# A nanobody at the aromatic pocket of FK506-binding protein 1

Let's begin with a tryptophan. It sits on a helix of our target, FK506-binding protein 1 from leotiomyceta fungi, in a pocket lined with other aromatic rings. Our binder is a nanobody. All the structures and outcomes we discuss, whether gains, losses or ties, are computational predictions, not measurements.

The target: MGVEKTIITQGSGPSPQVGQKVTMEYTGWLQKEDGTKGDQFDTSVGRGDFVVNIGVGQVIKGWDEGVTQMKLGEKATLHISPDYGYGPRGFPGAIPPNSTLIFDVELKKIG

The starting nanobody: QVQLVESGGGLVQPGRSLRLSCAASGYNISSRSVAWYRQAPGKQRELVASISMGGSTYYADSVKGRFTISRDNGKNTVYLQMNSLKPEDTAVYYCNVLLFDYWGQGTQVTVSS

The two are predicted to dock like this:
Amino acid sequence: MGVEKTIITQGSGPSPQVGQKVTMEYTGWLQKEDGTKGDQFDTSVGRGDFVVNIGVGQVIKGWDEGVTQMKLGEKATLHISPDYGYGPRGFPGAIPPNSTLIFDVELKKIG
Amino acid sequence: QVQLVESGGGLVQPGRSLRLSCAASGYNISSRSVAWYRQAPGKQRELVASISMGGSTYYADSVKGRFTISRDNGKNTVYLQMNSLKPEDTAVYYCNVLLFDYWGQGTQVTVSS
């Protein structure tokens, strides 16, 4: 249960502190039963980077815990259990109830 | 900071129309998944409508055919057009964006004779 991070590309800089502004590129998929990426439900690619204060409940729990473990410049995959995502409510039209989510993320900037 | 501001509510008679707006600042909601929820007194917040990244829409059964969700990416705004309003539609209406996990004050809609 929770979030599991797998590094795609190592970063070399610091990790964001709780409350710091981060600039992220990401793509999100629903996880299929076999554990692989299913339908894409969201992406920042082509729409401008995602800017948020991390670790403070402004985003889903899986991001707050997963992104604070990343280093500047890191690309990673986050596997996020439903209770760290959208739980039994989902996000209707995009994320069904009790969905496990897969995000590919890049920490592009801190501050 | 990211801010979402709901507006467009009011007091109207049954059968009339209102258009709600969800305006974003500090964040680009273009082609993001956005949802409208409502909460009537003494009830839990319930989904009304959503529009996905790709433009697909979803509506609660109680509003299907009467409400239309749309967006204007040039104005960084999402709309809820509410036609044929009924007393049962009386509630505070909130917008929410996928990935963000907080709620504003909403906009009051009251439908009564």

We number sequentially along each chain, without an antibody numbering scheme. That tryptophan is the target's Trp63, and the binder reaches it with Leu99 of CDR3. Every swap is in the binder, and each mutant is compared with its parent, the best design so far.

## 1. Leu99 to Phe, Phe100 to Leu

When Leu99 to Phe and Phe100 to Leu are modeled together, the complex is destabilized. In the parent, Leu99 nestles among the target's Tyr26, Phe50, Ile60, Trp63 and Phe103, while Phe100 lies against its Phe50 and Val52. The mutant cannot be placed reliably. Both swaps are hydrophobic, so shape may be the problem. We keep the parent.

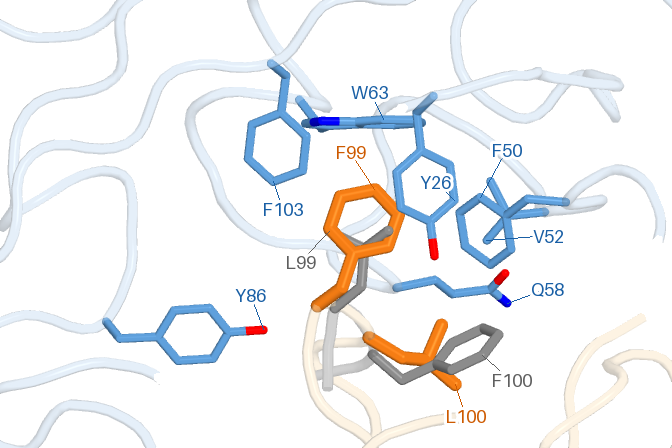
Leu99 to Phe and Phe100 to Leu near the target's Phe50 and Trp63, with old side chains gray, new ones orange and target residues blue. Throughout, dashed lines are the polar contacts of just the one model drawn; some don't hold up in repeat predictions, and the text doesn't count them.

## 2. Asn96 to Asp, Tyr102 to Leu

With Asn96 to Asp and Tyr102 to Leu in CDR3, predicted performance is on a par with the parent. Asn96 only grazes the target's Phe91, whereas Asp96 forms a salt bridge with its Arg89. Leu102 sits closer than the tyrosine against the target's Gln58. New contacts need not bring a net gain, and neither swap is kept.

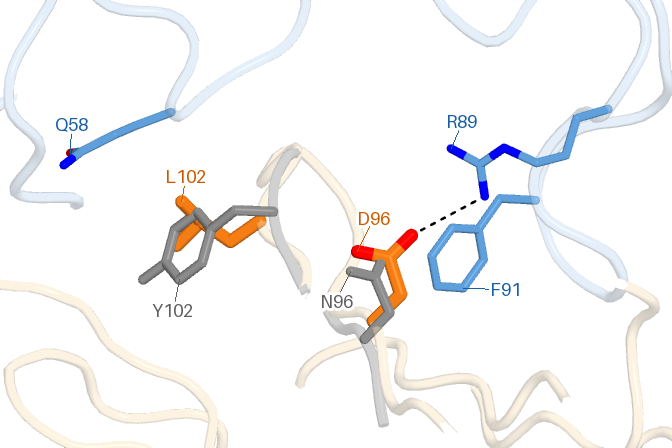
Asn96 to Asp and Tyr102 to Leu with the target's Gln58, Arg89 and Phe91.

## 3. Leu99 to Ser

With Leu99 to Ser alone, the binder is predicted to bind much more loosely. No dependable pose emerges. Leucine's backbone hydrogen-bonds to the target's Ile60 and Tyr86, and serine could in principle do likewise. We can infer that the pocket needs the hydrocarbon side chain, so leucine stays.

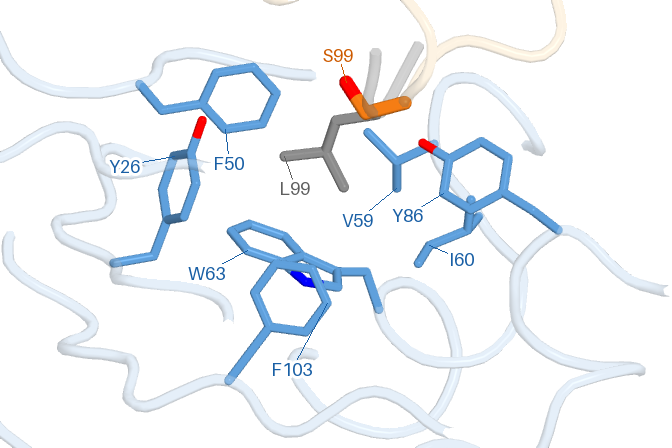
Leu99 to Ser, laid onto the parent's pose, among the target's Tyr26, Trp63 and Phe103.

## 4. Ser33 to Ala, Val34 to Ile, Leu99 to Ile

Combining Ser33 to Ala, Val34 to Ile and Leu99 to Ile seems to hurt in the model. In CDR1, position 33 still touches the target's Phe91 and position 34 still skims it. Ile99 retains the backbone hydrogen bonds but loses side-chain contact with the target's Ile60, perhaps because it branches earlier. The salt bridge from binder Arg32 to target Asp42 also goes. We cannot divide the blame, and the parent stands.

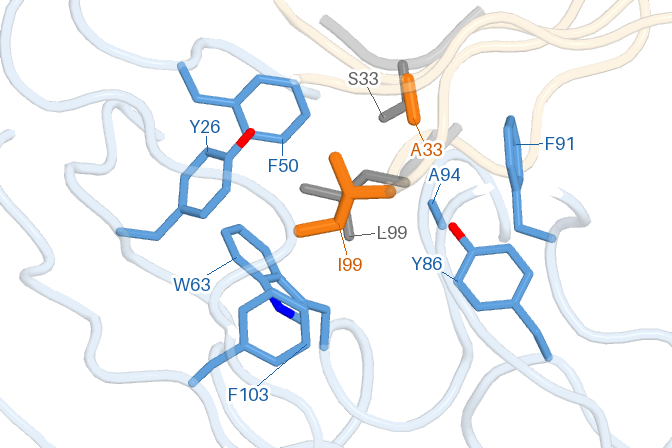
Leu99 to Ile and Ser33 to Ala with the target's Trp63, Phe91 and Phe103.

## 5. Val34 to Asn, Leu99 to Tyr

Modeling Val34 to Asn with Leu99 to Tyr strongly destabilizes the complex. The pose becomes uncertain. Tyrosine may be too long and polar for leucine's place, while asparagine may disturb the nanobody's fold, since Val34 has little target contact to lose. Both are dropped.

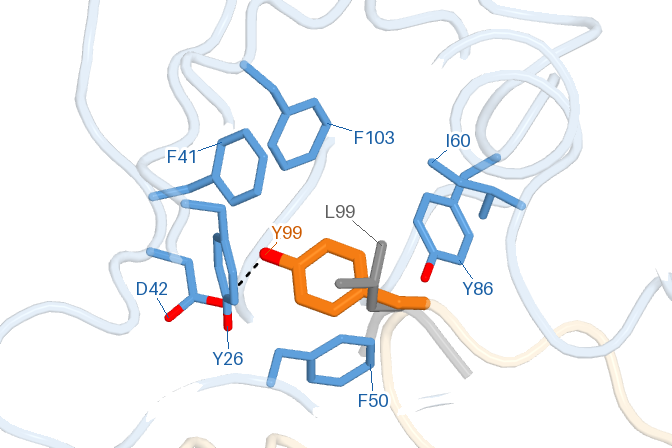
Leu99 to Tyr near the target's Tyr26, Ile60 and Phe103.

## 6. Tyr27 to Lys

The Tyr27 to Lys form is computed to perform about as well as the parent. This CDR1 residue trades contact with the target's Phe50 for contact with Val51. The ring appears dispensable, but lysine offers no advantage and is not adopted.

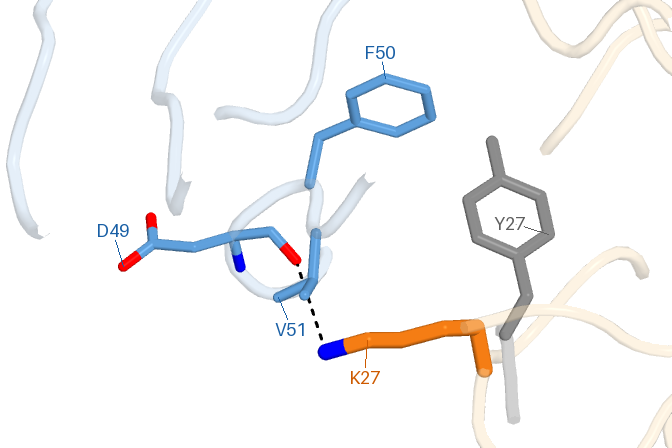
Tyr27 to Lys beside the target's Asp49, Phe50 and Val51.

## 7. Arg32 to Tyr, Val97 to Tyr, Leu98 to Ile

With Arg32 to Tyr, Val97 to Tyr and Leu98 to Ile, predicted binding is far looser. In the parent, Arg32 hydrogen-bonds to the target's Tyr26 and pairs with its Asp42. Leu98 meets the target's Phe41, Asp42, Tyr86, Phe91 and Ile95, and Val97 brushes Phe91. The mutant has no trustworthy pose. Lost charge, added bulk or altered branching could each contribute, and we discard all three swaps.

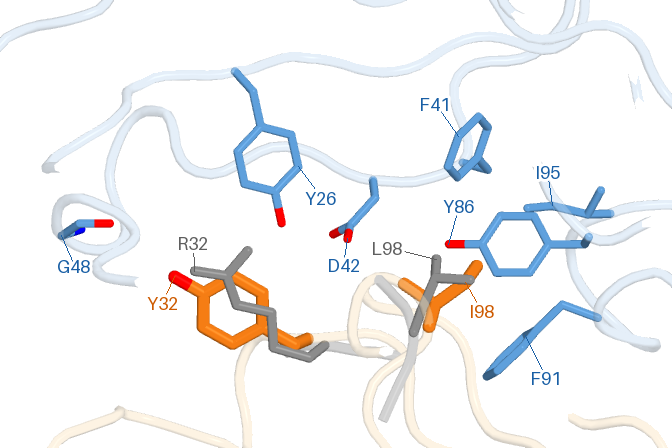
Leu98 to Ile and Arg32 to Tyr with the target's Tyr26, Asp42 and Phe91.

## 8. Ser33 to Asp, Ser50 to Gly, Leu98 to Arg

Together, Ser33 to Asp, Ser50 to Gly and Leu98 to Arg appear to hurt the modeled complex badly. No pose is convincing. Two charges replace residues that touch the target's nonpolar Phe91, which is probably costly. In CDR2, glycine also removes the hydroxyl that Ser50 offers to the backbone of the target's Pro92. The parent remains.

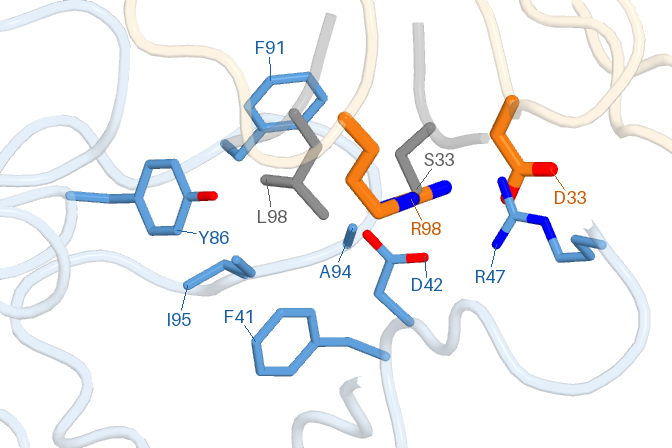
Leu98 to Arg and Ser33 to Asp near the target's Asp42, Tyr86 and Phe91.

## 9. Gly54 to Lys, Leu98 to Val, Phe100 to Thr

When we model Gly54 to Lys, Leu98 to Val and Phe100 to Thr, the complex is stabilized. Lys54, in CDR2, just reaches the target's Asp39, where glycine had no lasting contact. Val98 gives up the target's Ile95 but holds leucine's other partners, and Thr100 keeps its Phe50 while releasing Val52. The backbone of binder Ser30 gains a hydrogen bond to target Arg47, although the Met53 contact with that arginine goes.

Smaller side chains may let CDR3 seat more comfortably, but no swap is tested alone. All three enter the new parent.

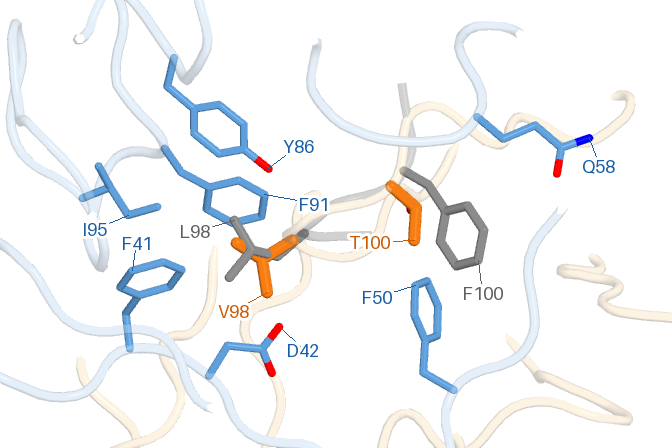
Leu98 to Val and Phe100 to Thr with the target's Phe41, Phe50 and Phe91.

## 10. Ser50 to Tyr, Leu99 to Tyr

The mutant carrying Ser50 to Tyr and Leu99 to Tyr is predicted to perform far worse than this parent. Its placement is unresolved. One ring could crowd the target's Pro92, where serine makes its hydrogen bond, and the other could crowd the pocket. Neither is retained.

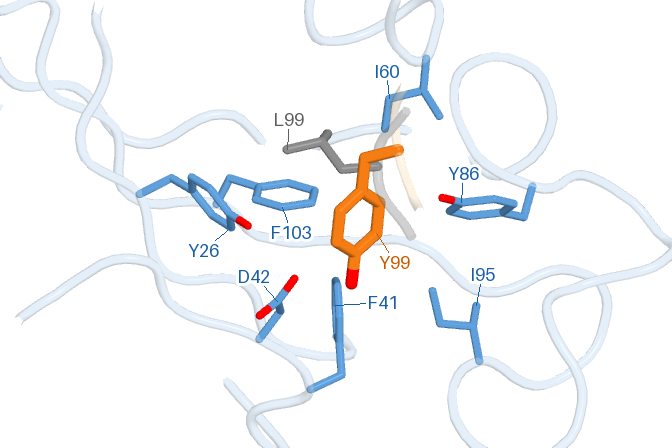
Leu99 to Tyr among the target's Tyr26, Tyr86 and Phe103.

## 11. Asp101 to Ser

With Asp101 to Ser in CDR3, the binder is expected to bind much as before. The backbone hydrogen bond to the target's Gln58 survives, and serine adds contact with that residue and a hydrogen bond to the backbone of Gly57. The charge seems unnecessary, but with no clear gain the parent keeps aspartate.

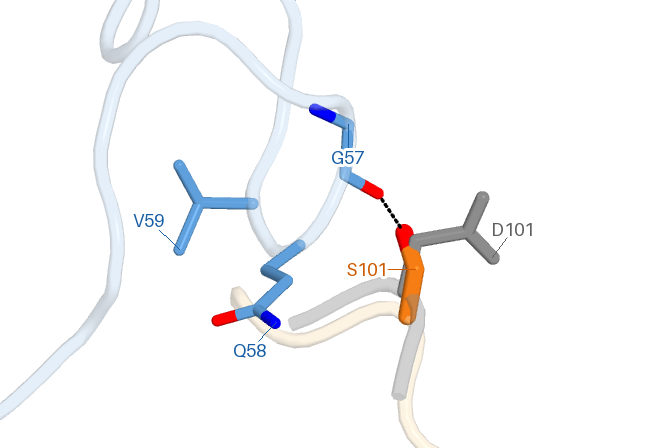
Asp101 to Ser beside the target's Gly57, Gln58 and Val59.

## 12. Asn28 to Arg, Ser50 to Ile, Leu99 to Thr

Making Asn28 to Arg, Ser50 to Ile and Leu99 to Thr looks very damaging in the calculation. No reliable arrangement is found. Asn28, in CDR1, hydrogen-bonds to the backbone of the target's Arg47, so arginine there could bring like charges together. Ile50 lacks serine's hydroxyl, and Thr99 probably underfills the pocket. We set this mutant aside.

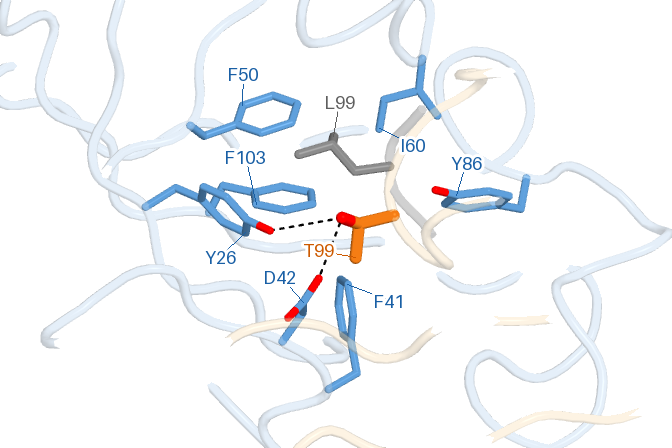
Leu99 to Thr near the target's Tyr26, Phe50 and Ile60.

## 13. Ser33 to Ala

Modeled by itself, Ser33 to Ala stabilizes the complex. Both side chains touch the target's Phe91, but a methyl group plausibly suits that ring better than a hydroxyl. Nearby, backbone hydrogen bonding to the target's Arg47 shifts from binder Ser30 and Ser31 to Asn28, and Arg32 settles against target Asp42. Alanine goes forward. The loss in mutant 4 may therefore have come from its other swaps, although that parent differed.

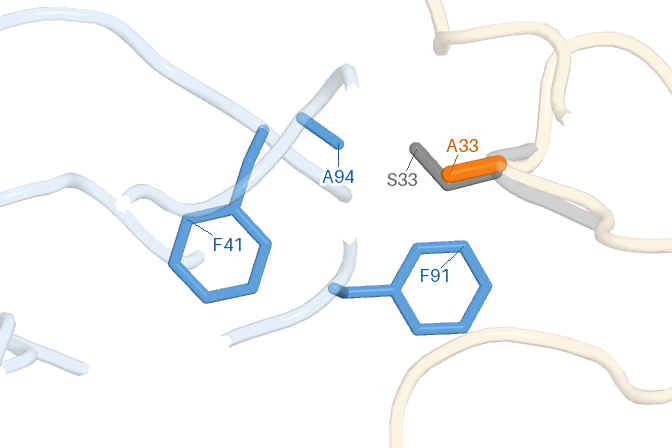
Ser33 to Ala with the target's Phe41, Phe91 and Ala94.

## 14. Ser30 to Trp, Val98 to Leu, Leu99 to Tyr

With Ser30 to Trp, Val98 to Leu and Leu99 to Tyr, computed performance falls far below the parent's. The pose is again doubtful. Ser30 only skirts the target's Arg47, and leucine has fitted at 98 before, so tyrosine in the pocket is a likely suspect. Tryptophan's bulk could matter too. Nothing is carried forward.

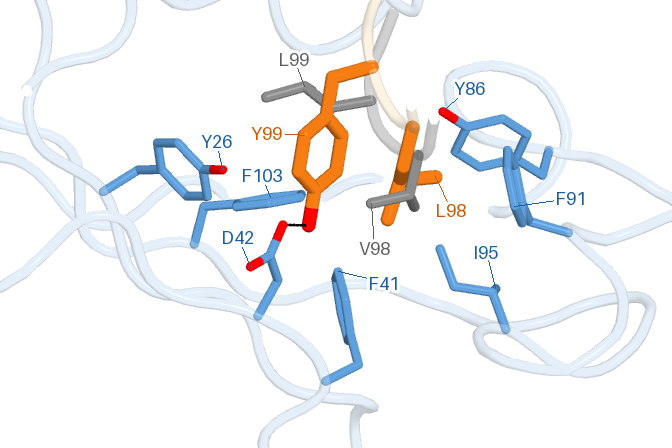
Leu99 to Tyr and Val98 to Leu with the target's Tyr26, Tyr86 and Phe91.

## 15. Asn96 to Gln, Leu99 to Tyr

Given Asn96 to Gln and Leu99 to Tyr, the binder is predicted to hold the target far more loosely. The model cannot settle on a pose. Asn96 is marginal to the target's Phe91, and glutamine is a mild substitute. Every mutant with Tyr99 has fared this way, which points toward the tyrosine. We stay with the parent.

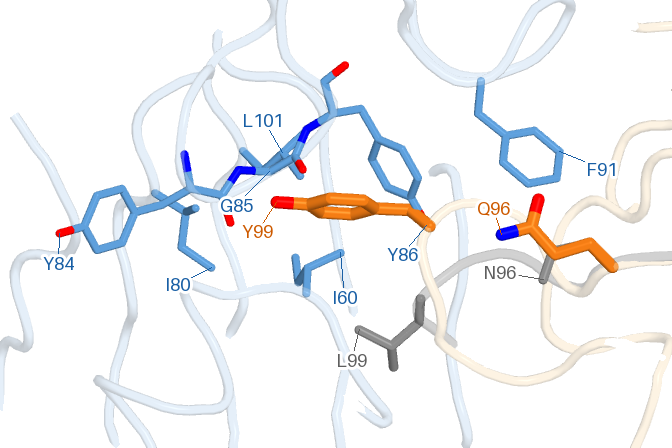
Leu99 to Tyr and Asn96 to Gln, laid onto the parent's pose, near the target's Ile60, Tyr86 and Phe91.

## 16. Ser52 to Asn, Asp101 to Ser

Pairing Ser52 to Asn with Asp101 to Ser seems to help predicted binding. In CDR2, Ser52 hardly reaches the target's Gly93 and Ala94, while the longer asparagine hydrogen-bonds to the Gly93 backbone and rests against Ala94. Ser101 keeps the backbone bond to the target's Gln58 and lies against it. Binder Ser30 regains its bond to target Arg47, while Tyr27 leaves the target's Phe50.

Since Ser101 alone was neutral in an earlier parent, Asn52 is the likelier contributor. We keep both.

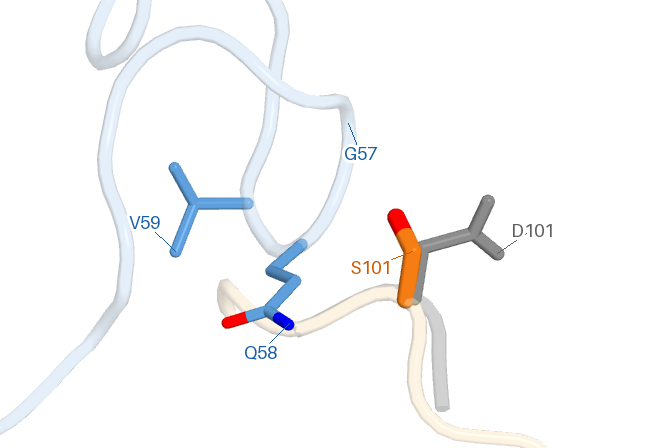
Asp101 to Ser alongside the target's Gly57, Gln58 and Val59.

## 17. Ser50 to Asp, Thr100 to Ile

When Ser50 to Asp and Thr100 to Ile are modeled, the complex is greatly destabilized. Ile100 touches the target's Phe50, as threonine does. Asp50 lies against the target's Pro92 but loses the hydrogen bond, presumably because a carboxylate cannot donate to a backbone carbonyl. Binder Tyr58 also leaves Pro92, and Tyr102 loses its hydrogen bond to target Gln58. New contacts from Ser101 to the target's Val59 apparently do not compensate. Neither swap is kept.

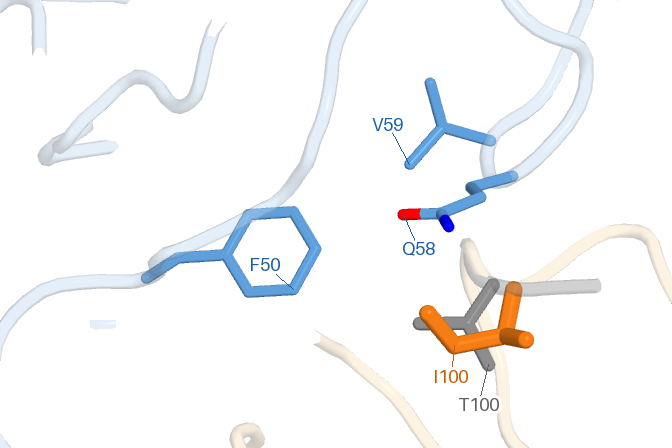
Thr100 to Ile with the target's Phe50, Gln58 and Val59.

## What the target asks of a binder

The best design is mutant 16, with a confidently modeled interface and predicted binding far better than at the start. It carries Ala33, Asn52, Lys54, Val98, Thr100 and Ser101.

Its sequence: QVQLVESGGGLVQPGRSLRLSCAASGYNISSRAVAWYRQAPGKQRELVASINMKGSTYYADSVKGRFTISRDNGKNTVYLQMNSLKPEDTAVYYCNVVLTSYWGQGTQVTVSS

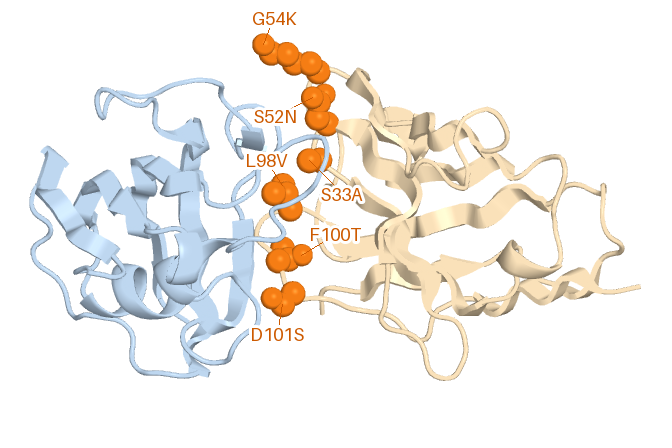
The final complex, with the target pale blue, the binder pale orange and side chains that differ from the start as orange spheres.

Above all, the predictions favor leucine at binder position 99, filling the pocket at the target's Trp63 with its backbone bonded to Ile60 and Tyr86. Around it they favor compact side chains: Ala33 and Val98 against the target's Phe91, and Thr100 against its Phe50.

At the rim, the favored design uses well-placed polar groups. Binder Ser50 and Asn52 bond to the target's backbone at Pro92 and Gly93, and Arg32 engages its Tyr26 and Asp42. Binder positions 27 and 101 seem more forgiving.

The predictions argue against aromatic or small polar residues at 99, charges beside the target's Phe91 at 33 and 98, and replacing Ser50. Most of those warnings come from combined swaps, so the firmest is against shrinking Leu99 to serine.